# A nanobody against the helix and strand of a DUF2188 protein

A leucine on a target helix, ringed by hydrophobic nanobody side chains, marked the center of this site. The target was a DUF2188 domain-containing protein from Rhodanobacteraceae. All structures and binding effects described here were computed, not measured, and may be mistaken.

Target sequence: MQRTILYVPFNASAHGQWTLRRNADLVGQFPTRDDAMRHALALITSIQNLPGHEVAIKVEEEDGVWRLA

Starting nanobody, numbered sequentially: QVQLQESGGGLVQAGGSLRLSCAASGNTSSIDIMGWYRQAPGKEREFVAGISRGGTTYYADSVKGRFTISRDNAKNTVYLQMNSLKPEDTAVYYCAVFENIGGGRLLPLDYWGQGTQVTVSS

The two are predicted to dock like this:
């Protein structure tokens, strides 16, 4: 069983850009957290189509705690 | 197990409106993001819109300004108001649910229902 985690960190860039990572790999940088989140939601179906793959989105909040908005 | 029941599809002329509904039932206590994906013939399934339990909304660029997502948390029901419909919006629309499994993790359901057909004629 392989698992892919799409990470949406809070304050991930000193230049005010929000990142999205697929496991350790940078997928992109976005002007807002909502844009990063939207892109993560858009990627879900392509990852779910891979045999034996699970996918989750992990979201960090502004207080440094990883939880849902 | 969560059960999803989609409704509200139909045939409509371009420029028209439709409202989709999806009710979730069963073990619903962990539901967070609810939303919609769509699949046109010969194309991959694509994200349309989502809404978190707290009310944060997400839209694909192709529908922003025309579609509005909302939810009734007490009924575990998500709605998609589709205005200014275009032939390009023709697709089967599928309800989606993401469960909060702790530690900031959202887990999508690993199955899709039958969906509801939306057909927009020119």
């Amino acid at each position: 069983m392989q698992r892919t985690i799409l990470y949406v960190p809070f304050n991930a860039s000193a230049h005010g850009q929000w990142t999205l990572r697929r496991n350790a790999d940078l997928v992109g940088q976005f002007p807002t957290r909502d844009d990063a989140m939207r892109h993560a939601l858009a990627l879900i179906t392509s990852i779910q189509n891979l045999p034996g793959h699970e996918v989750a989105i992990k979201v960090e909040e502004e207080d440094g705690v990883w939880r849902l908005a | 197990q969560v059960q999803l029941q989609e409704s509200g599809g139909g045939l409509v002329q371009a420029g028209g409106s439709l409202r989709l509904s999806c009710a979730a039932s069963g073990n619903t206590s962990s539901i967070d993001i609810m939303g919609w994906y769509r699949q046109a013939p010969g194309k991959e399934r694509e994200f349309v819109a989502g809404i978190s339990r707290g009310g944060t909304t997400y839209y694909a660029d192709s529908v922003k300004g025309r579609f509005t997502i909302s939810r009734d948390n007490a009924k575990n029901t998500v709605y998609l108001q589709m205005n200014s419909l275009k032939p390009e919006d023709t697709a089967v629309y599928y309800c989606a649910v993401f469960e909060n499994i702790g530690g900031g993790r959202l887990l999508p359901l690993d199955y899709w229902g039958q969906g509801t057909q939306v057909t927009v004629s020119s």

That leucine, Leu41, was surrounded by the binder's Ile33, Phe47, Tyr58 and Phe98. Binder Asp61 formed a salt bridge with target Arg38, while the CDR3 loop ran beside the target strand from Val55 to Val59. Each trial made substitutions in the working design, the best binder up to that point.

## CDR3 and the target strand

Trial 1 combined Ser29Phe, Leu106Ile and Asp110Thr. Ser29 in CDR1 had no lasting contact, Leu106 in CDR3 shared a backbone hydrogen bond with target Ile57, and nearby Asp110 grazed target Gln48. With these substitutions, the complex was predicted to form less readily. No reliable pose emerged, so the cause was unclear, and the starting design was kept.

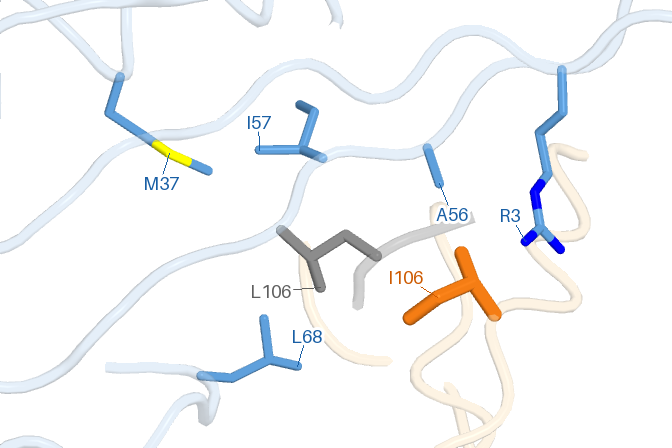
Leu106Ile laid onto the earlier pose, with the old side chain gray, the new one orange, and target residues including Ala56 and Ile57 blue. Dashes in these pictures mark polar contacts in a single prediction; the description keeps to bonds found in a majority of the models.

Trial 2 joined Leu106Ile with Gly54Ser, at a noncontacting CDR2 position, and Pro108Arg. The CDR3 proline had packed against target Ile44, Gln48 and Val55. The set seemed to enhance predicted affinity and became the working design.

The pose shifted. Ile106 and Arg108 only brushed the strand, and Ser54 made no stable contact. However, binder Leu107 took over the backbone bond to target Ile57, while binder Arg105 paired with the backbone of target Val59 and traded packing on Lys58 for Glu61. Binder Asn100 lost target Leu68. Removing the rigid proline may have let the loop slide into a better register, although no substitution was tested alone.

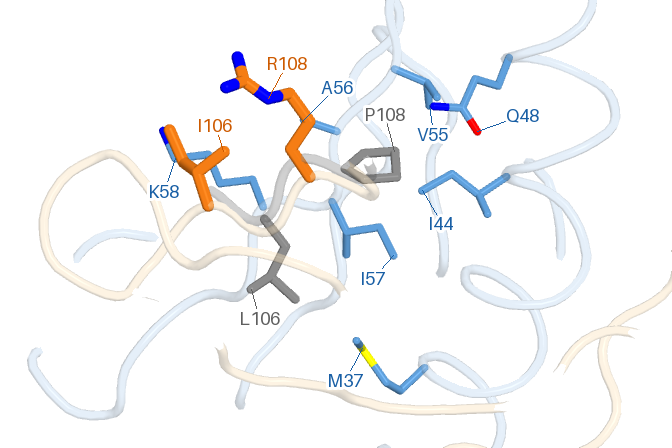
Leu106Ile and Pro108Arg beside target Ile44, Gln48 and Val55 through Lys58.

## The helix face and the neighboring strand

Trial 3 introduced Tyr59His and Phe98Ile. Tyr59 in CDR2 had skimmed target Arg38, and Phe98 in CDR3 had packed on target Leu41 and Ile44. The model indicated impaired binding, and the pair was dropped. His59 still skimmed the arginine, but Ile98 scarcely reached either hydrophobic residue, suggesting that this patch needed the ring's reach.

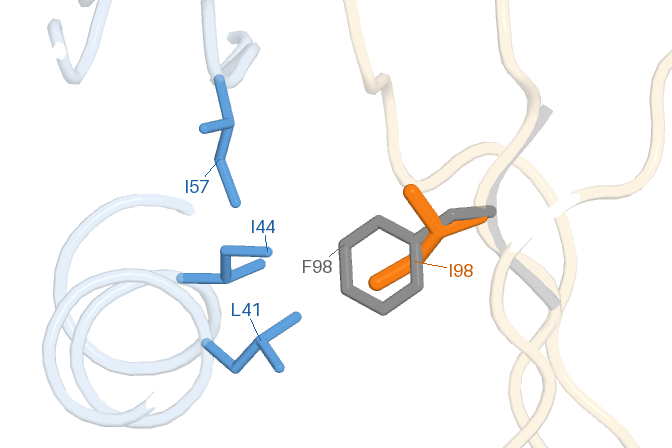
Phe98Ile near target Leu41, Ile44 and Ile57.

Trial 4 paired Tyr58His with Arg105Asn. Tyr58 in CDR2 had covered target Asp34, Met37 and Leu41, and Arg105 had engaged target Val59 and Glu61. When the pair was introduced, the predicted complex was much weaker. His58 kept the hydrophobic contacts and hydrogen-bonded to Asp34, whereas Asn105 lost the backbone bond and only glanced off the target. Looser strand pairing may have contributed, and neither change was kept.

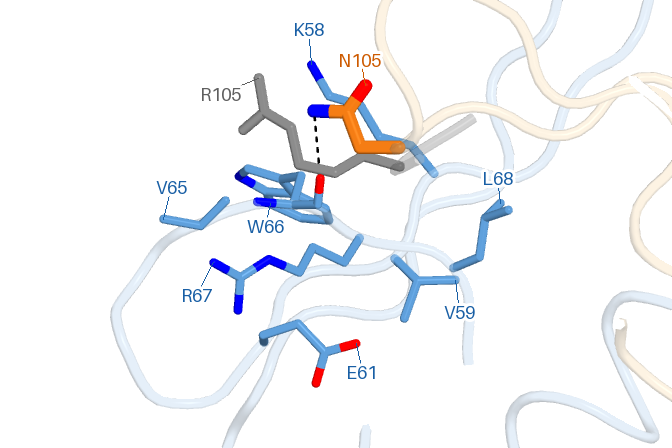
Arg105Asn among target Lys58, Val59, Glu61 and Arg67.

Trial 5 made Tyr59Phe, Arg105Lys and Leu107Lys, altering the light contact with target Arg38 and the two residues paired with the target strand. Against the target, this variant was predicted to perform far worse than the working design, which stood. Phe59 still grazed Arg38, and Lys107 kept its backbone bond while packing on target Met37. Lys105, however, left Val59 and Glu61 for target Arg67. Positive charge alone apparently did not preserve the arginine's placement.

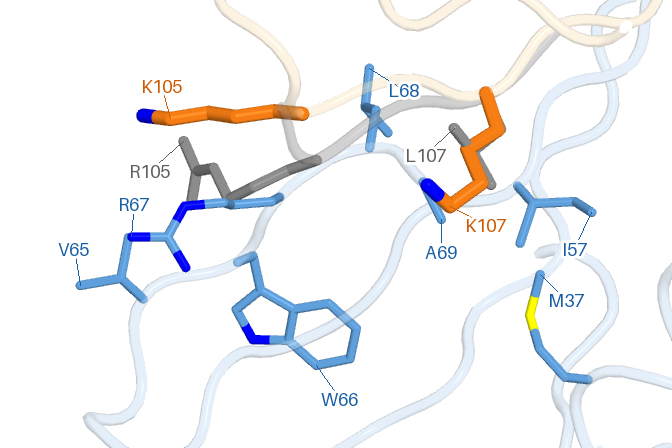
Arg105Lys and Leu107Lys with target Met37, Ile57 and Arg67.

Trial 6 comprised Tyr59Trp, Leu107Ile and Arg108Asn. The original residues had, respectively, grazed target Arg38, paired with Ile57 and brushed Val55. When these substitutions were modeled, the complex was strongly destabilized, and they were discarded. With no dependable pose, contacts could not explain the loss.

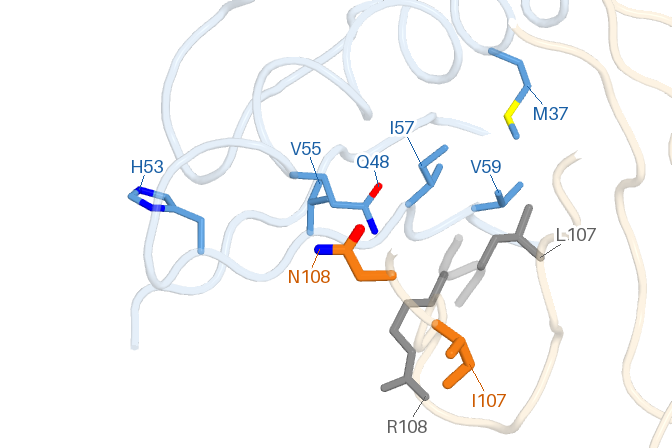
Leu107Ile and Arg108Asn laid onto the earlier pose, near target Met37, Gln48, Val55 and Ile57.

Trial 7 applied Tyr58Gly, Tyr59Ser and Arg108Trp. Of the residues replaced, only Tyr58 had packed firmly, against the target helix. The complex was expected to form far less readily, and the set was rejected. The pose was uncertain, but glycine would leave target Met37 and Leu41 without the ring's cover, a plausible cost.

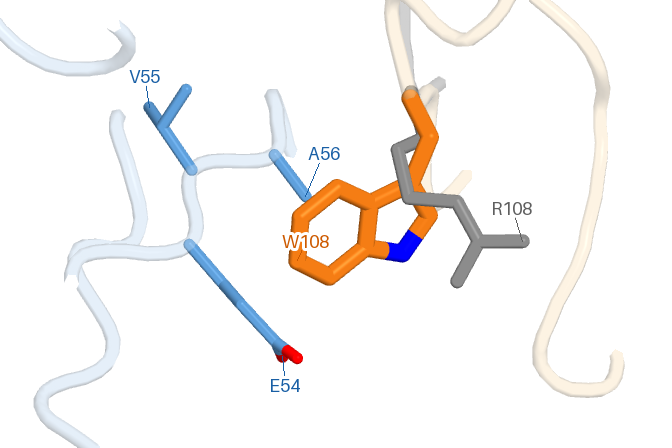
Arg108Trp laid onto the earlier pose, beside target Glu54, Val55 and Ala56.

Trial 8 tested Tyr58Leu, Leu107Phe and Leu109Ile. Besides the helix and strand contacts of the first two, this involved CDR3 Leu109, which packed on target Ile44 and hydrogen-bonded through its backbone to Gln48. The combination seemed to diminish predicted affinity sharply and was not retained. No trustworthy pose resulted. All three replacements were hydrophobic, so shape probably mattered as well as hydrophobicity.

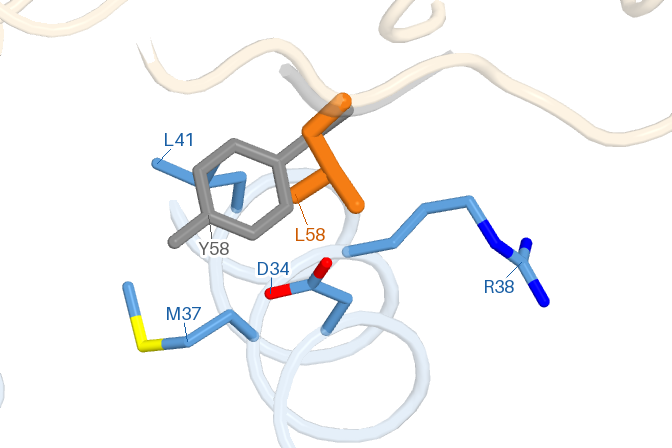
Tyr58Leu facing target Asp34, Met37, Arg38 and Leu41.

## The outer loops and the central contacts

Trial 9 combined Ser29Phe with Ser54Gly, restoring the original CDR2 residue. Neither serine had held a steady contact. The model reported improved binding, and this variant became the working design. Both positions stayed clear of the target, yet binder Arg105 now packed on target Val59, and binder Ile106 on target Lys58. The effect was presumably indirect and could not be assigned to either substitution.

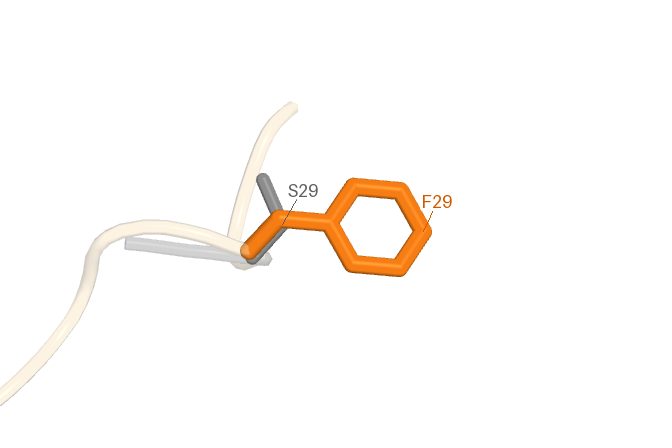
Ser29Phe, with no target residue near enough to be drawn.

Trial 10 brought together Ser30Asn, Asp32Glu and Arg105Gly. The two CDR1 residues had no steady target contacts, while Arg105 both paired with and packed on target Val59. Once these were introduced, the modeled complex was much weaker, and they were set aside. The CDR1 replacements made no stable contacts either. Gly105 kept the backbone bond but lost the packing, and binder Ile33 lost target Leu41. Either loss could have mattered.

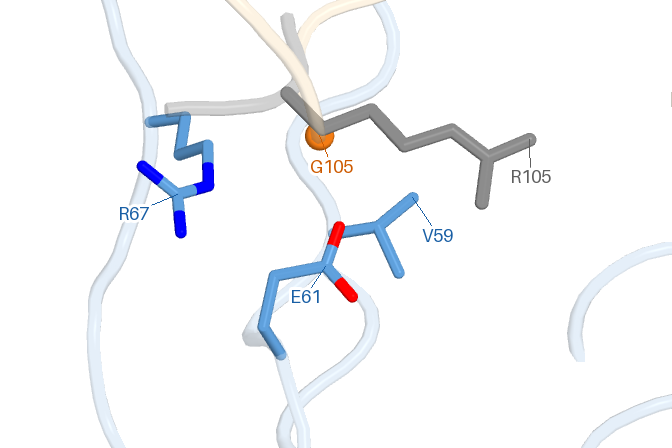
Arg105Gly near target Val59, Glu61 and Arg67.

In trial 11, Tyr58Lys and Tyr59Asp replaced the ring on the target helix and its neighbor beside target Arg38. This variant was predicted to fall far short of the working design and was dropped. No credible pose was found. Lysine probably made a poor cover for target Met37 and Leu41, and aspartate evidently brought no rescue, despite the nearby arginine.

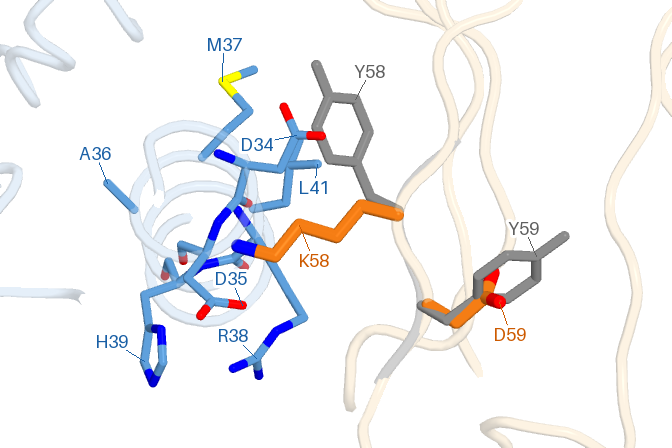
Tyr58Lys and Tyr59Asp laid onto the earlier pose, along target Asp34, Met37, Arg38 and Leu41.

Trial 12 paired Tyr59Phe, beside target Arg38, with Arg105Tyr, on target Val59. In the model, the complex was greatly destabilized, so the working design remained. Phe59 touched as lightly as its predecessor. Tyr105 kept the backbone bond but packed on target Arg67, Leu68 and Ala69, which apparently did not substitute for packing on Val59.

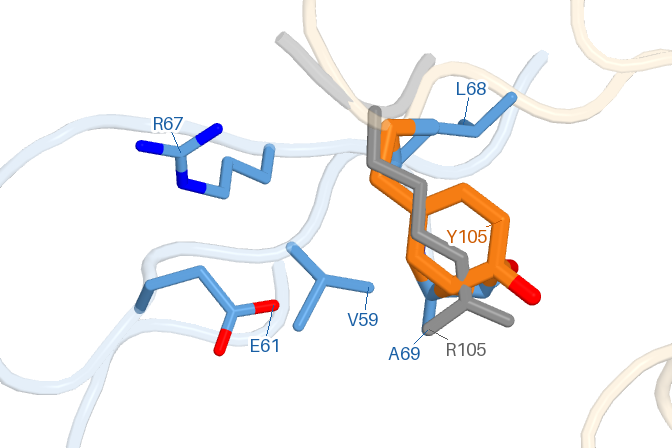
Arg105Tyr with target Val59, Glu61, Arg67, Leu68 and Ala69.

## The strand pairing and its flanks

Trial 13 made Arg105Asp and Leu107Pro. The old residues had paired with the backbones of target Val59 and Ile57, respectively, and both packed on Val59. The complex was predicted to form much less readily, and the pair was rejected. No pose could be trusted, but chemistry suggested two difficulties: proline lacks the amide hydrogen used in strand pairing, and aspartate could repel target Glu61.

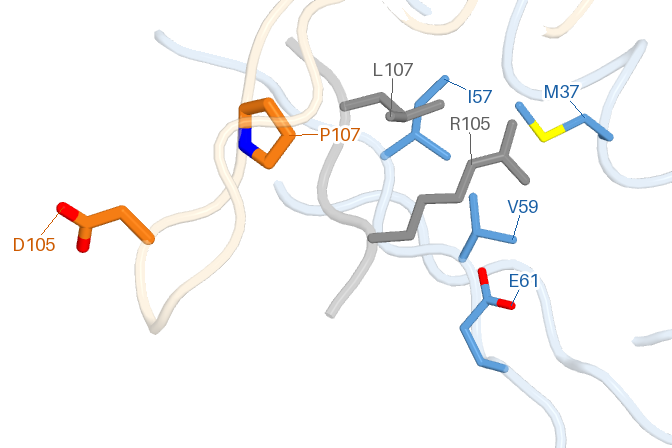
Arg105Asp and Leu107Pro laid onto the earlier pose, near target Ile57, Val59 and Glu61.

Trial 14 introduced Tyr58Val, Arg105Leu and Arg108Met, at positions touching the target helix, Val59 and, faintly, Val55. These appeared to cut predicted affinity severely and were not carried forward. The pose was unresolved, though disturbing helix and strand contacts together may have been too costly.

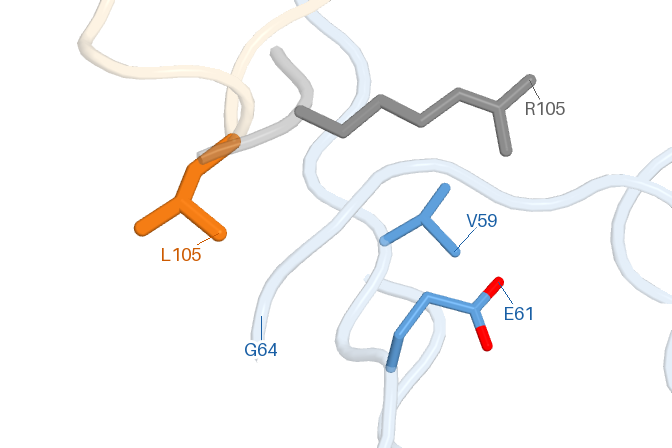
Arg105Leu near target Val59, Glu61 and Gly64.

Trial 15 combined Tyr58Phe, Phe98Asn and Leu107Phe. The first two positions had packed around target Leu41, and the third lay against the target strand. The model indicated heavily impaired binding, and the set was discarded. No convincing pose remained. Like isoleucine earlier, small polar asparagine may have failed to cover target Leu41 and Ile44.

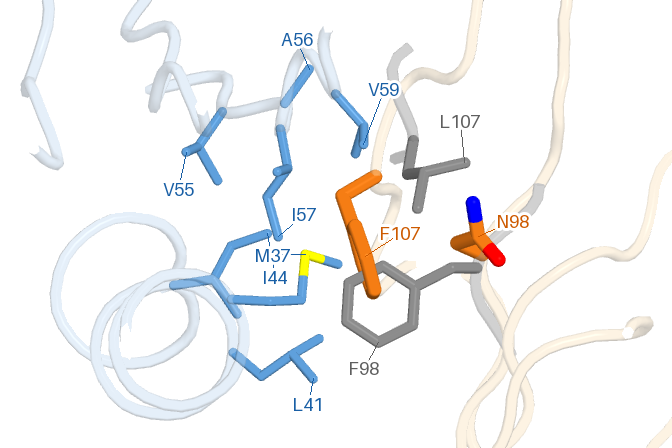
Phe98Asn and Leu107Phe laid onto the earlier pose, among target Leu41, Ile44, Ile57 and Val59.

Trial 16 coupled Gly54Ser, away from the target, with Arg108Leu, where arginine had brushed target Val55. With both introduced, the predicted complex was weaker, and neither was kept. Ser54 again made no steady contact. Leu108 packed on target Ala56, while binder Tyr58 and Leu109 gained packing on target Arg38 and Gln48, respectively. These added contacts did not explain the decline.

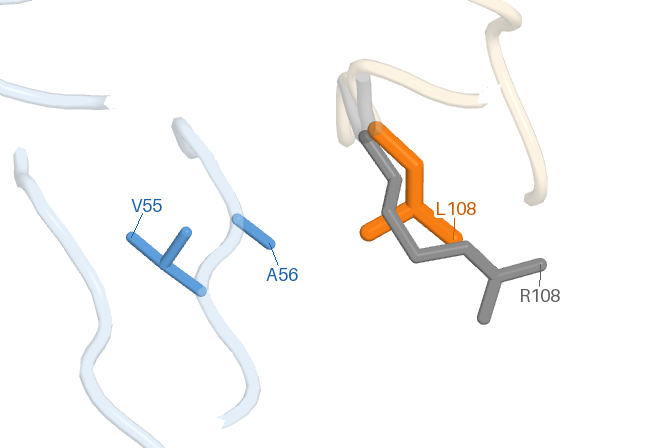
Arg108Leu beside target Val55 and Ala56.

Trial 17 paired Tyr58Phe, on the target helix, with Arg108Gln, near target Val55. The variant was predicted to perform worse than the working design, which was retained. Phe58 preserved packing on target Asp34, Met37 and Leu41, and Gln108 settled on target Ala56. Losing either the hydroxyl or the arginine might have been responsible.

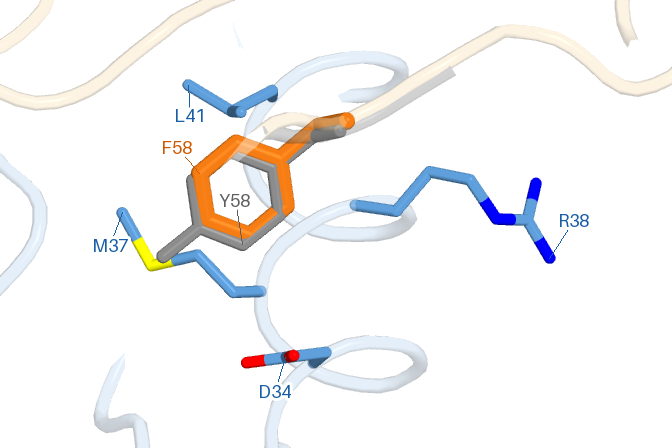
Tyr58Phe against target Asp34, Met37, Arg38 and Leu41.

Trial 18 joined Thr28Val, at a noncontacting CDR1 position, with Arg105Asn, on target Val59. When modeled, the complex was markedly destabilized, and the pair was dropped. Val28 stayed clear of the target. Asn105 kept the backbone pairing, added hydrogen bonds to the backbones of target Val59 and Val65, and packed on target Arg67. As with glycine and tyrosine, packing on Val59 disappeared, suggesting that hydrogen bonds could not replace it.

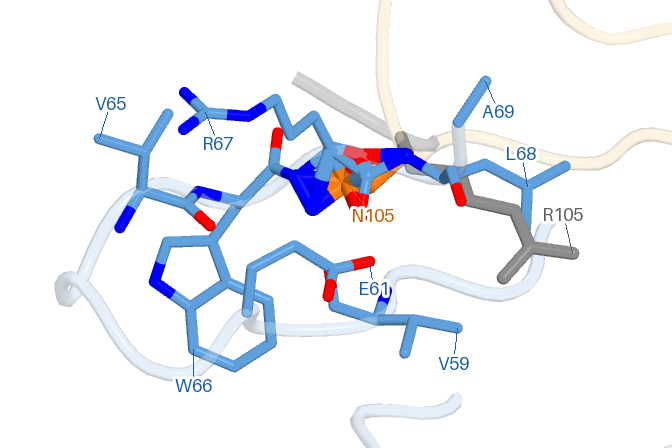
Arg105Asn near target Val59, Glu61, Val65 and Arg67.

## What the target asked of a binder

The best design came from trial 9 and carried Ser29Phe, Leu106Ile and Pro108Arg. It was predicted to bind far better than the starting nanobody, with moderate confidence in the interface.

Final sequence: QVQLQESGGGLVQAGGSLRLSCAASGNTFSIDIMGWYRQAPGKEREFVAGISRGGTTYYADSVKGRFTISRDNAKNTVYLQMNSLKPEDTAVYYCAVFENIGGGRILRLDYWGQGTQVTVSS

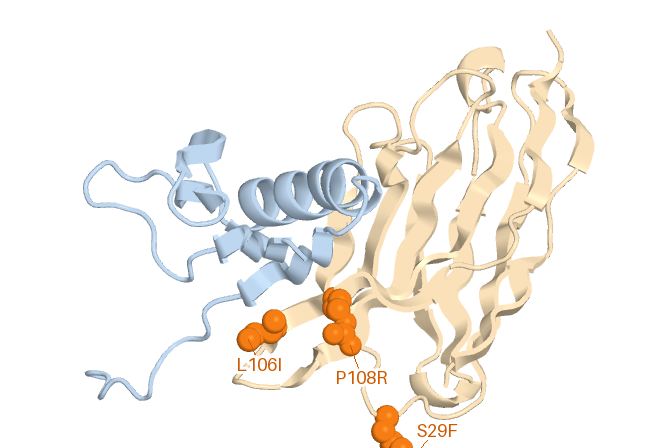
The final complex, with the target pale blue, the binder pale orange, and side chains that differ from the start as orange spheres.

On the target helix, the predictions favored aromatic cover: binder Tyr58 over Met37 and Leu41, and Phe98 over Leu41 and Ile44, with Leu109 alongside. Binder Ile33, Tyr37, Phe47 and Trp112 also packed on this helix, and Asp61 formed its salt bridge, but these five were never varied.

On the target strand, the predictions favored backbone pairing from binder Arg105 and Leu107, both packing on target Val59, with Ile106 against target Lys58. Arginine was also preferred at binder position 108, despite its faint contact. Every variant that replaced Arg105 or Leu107 fared far worse in the model, although each carried other substitutions too.

The predictions argued against small or charged residues in place of the two aromatic rings, proline within the paired segment, and trading contact with target Val59 for contact around target Arg67.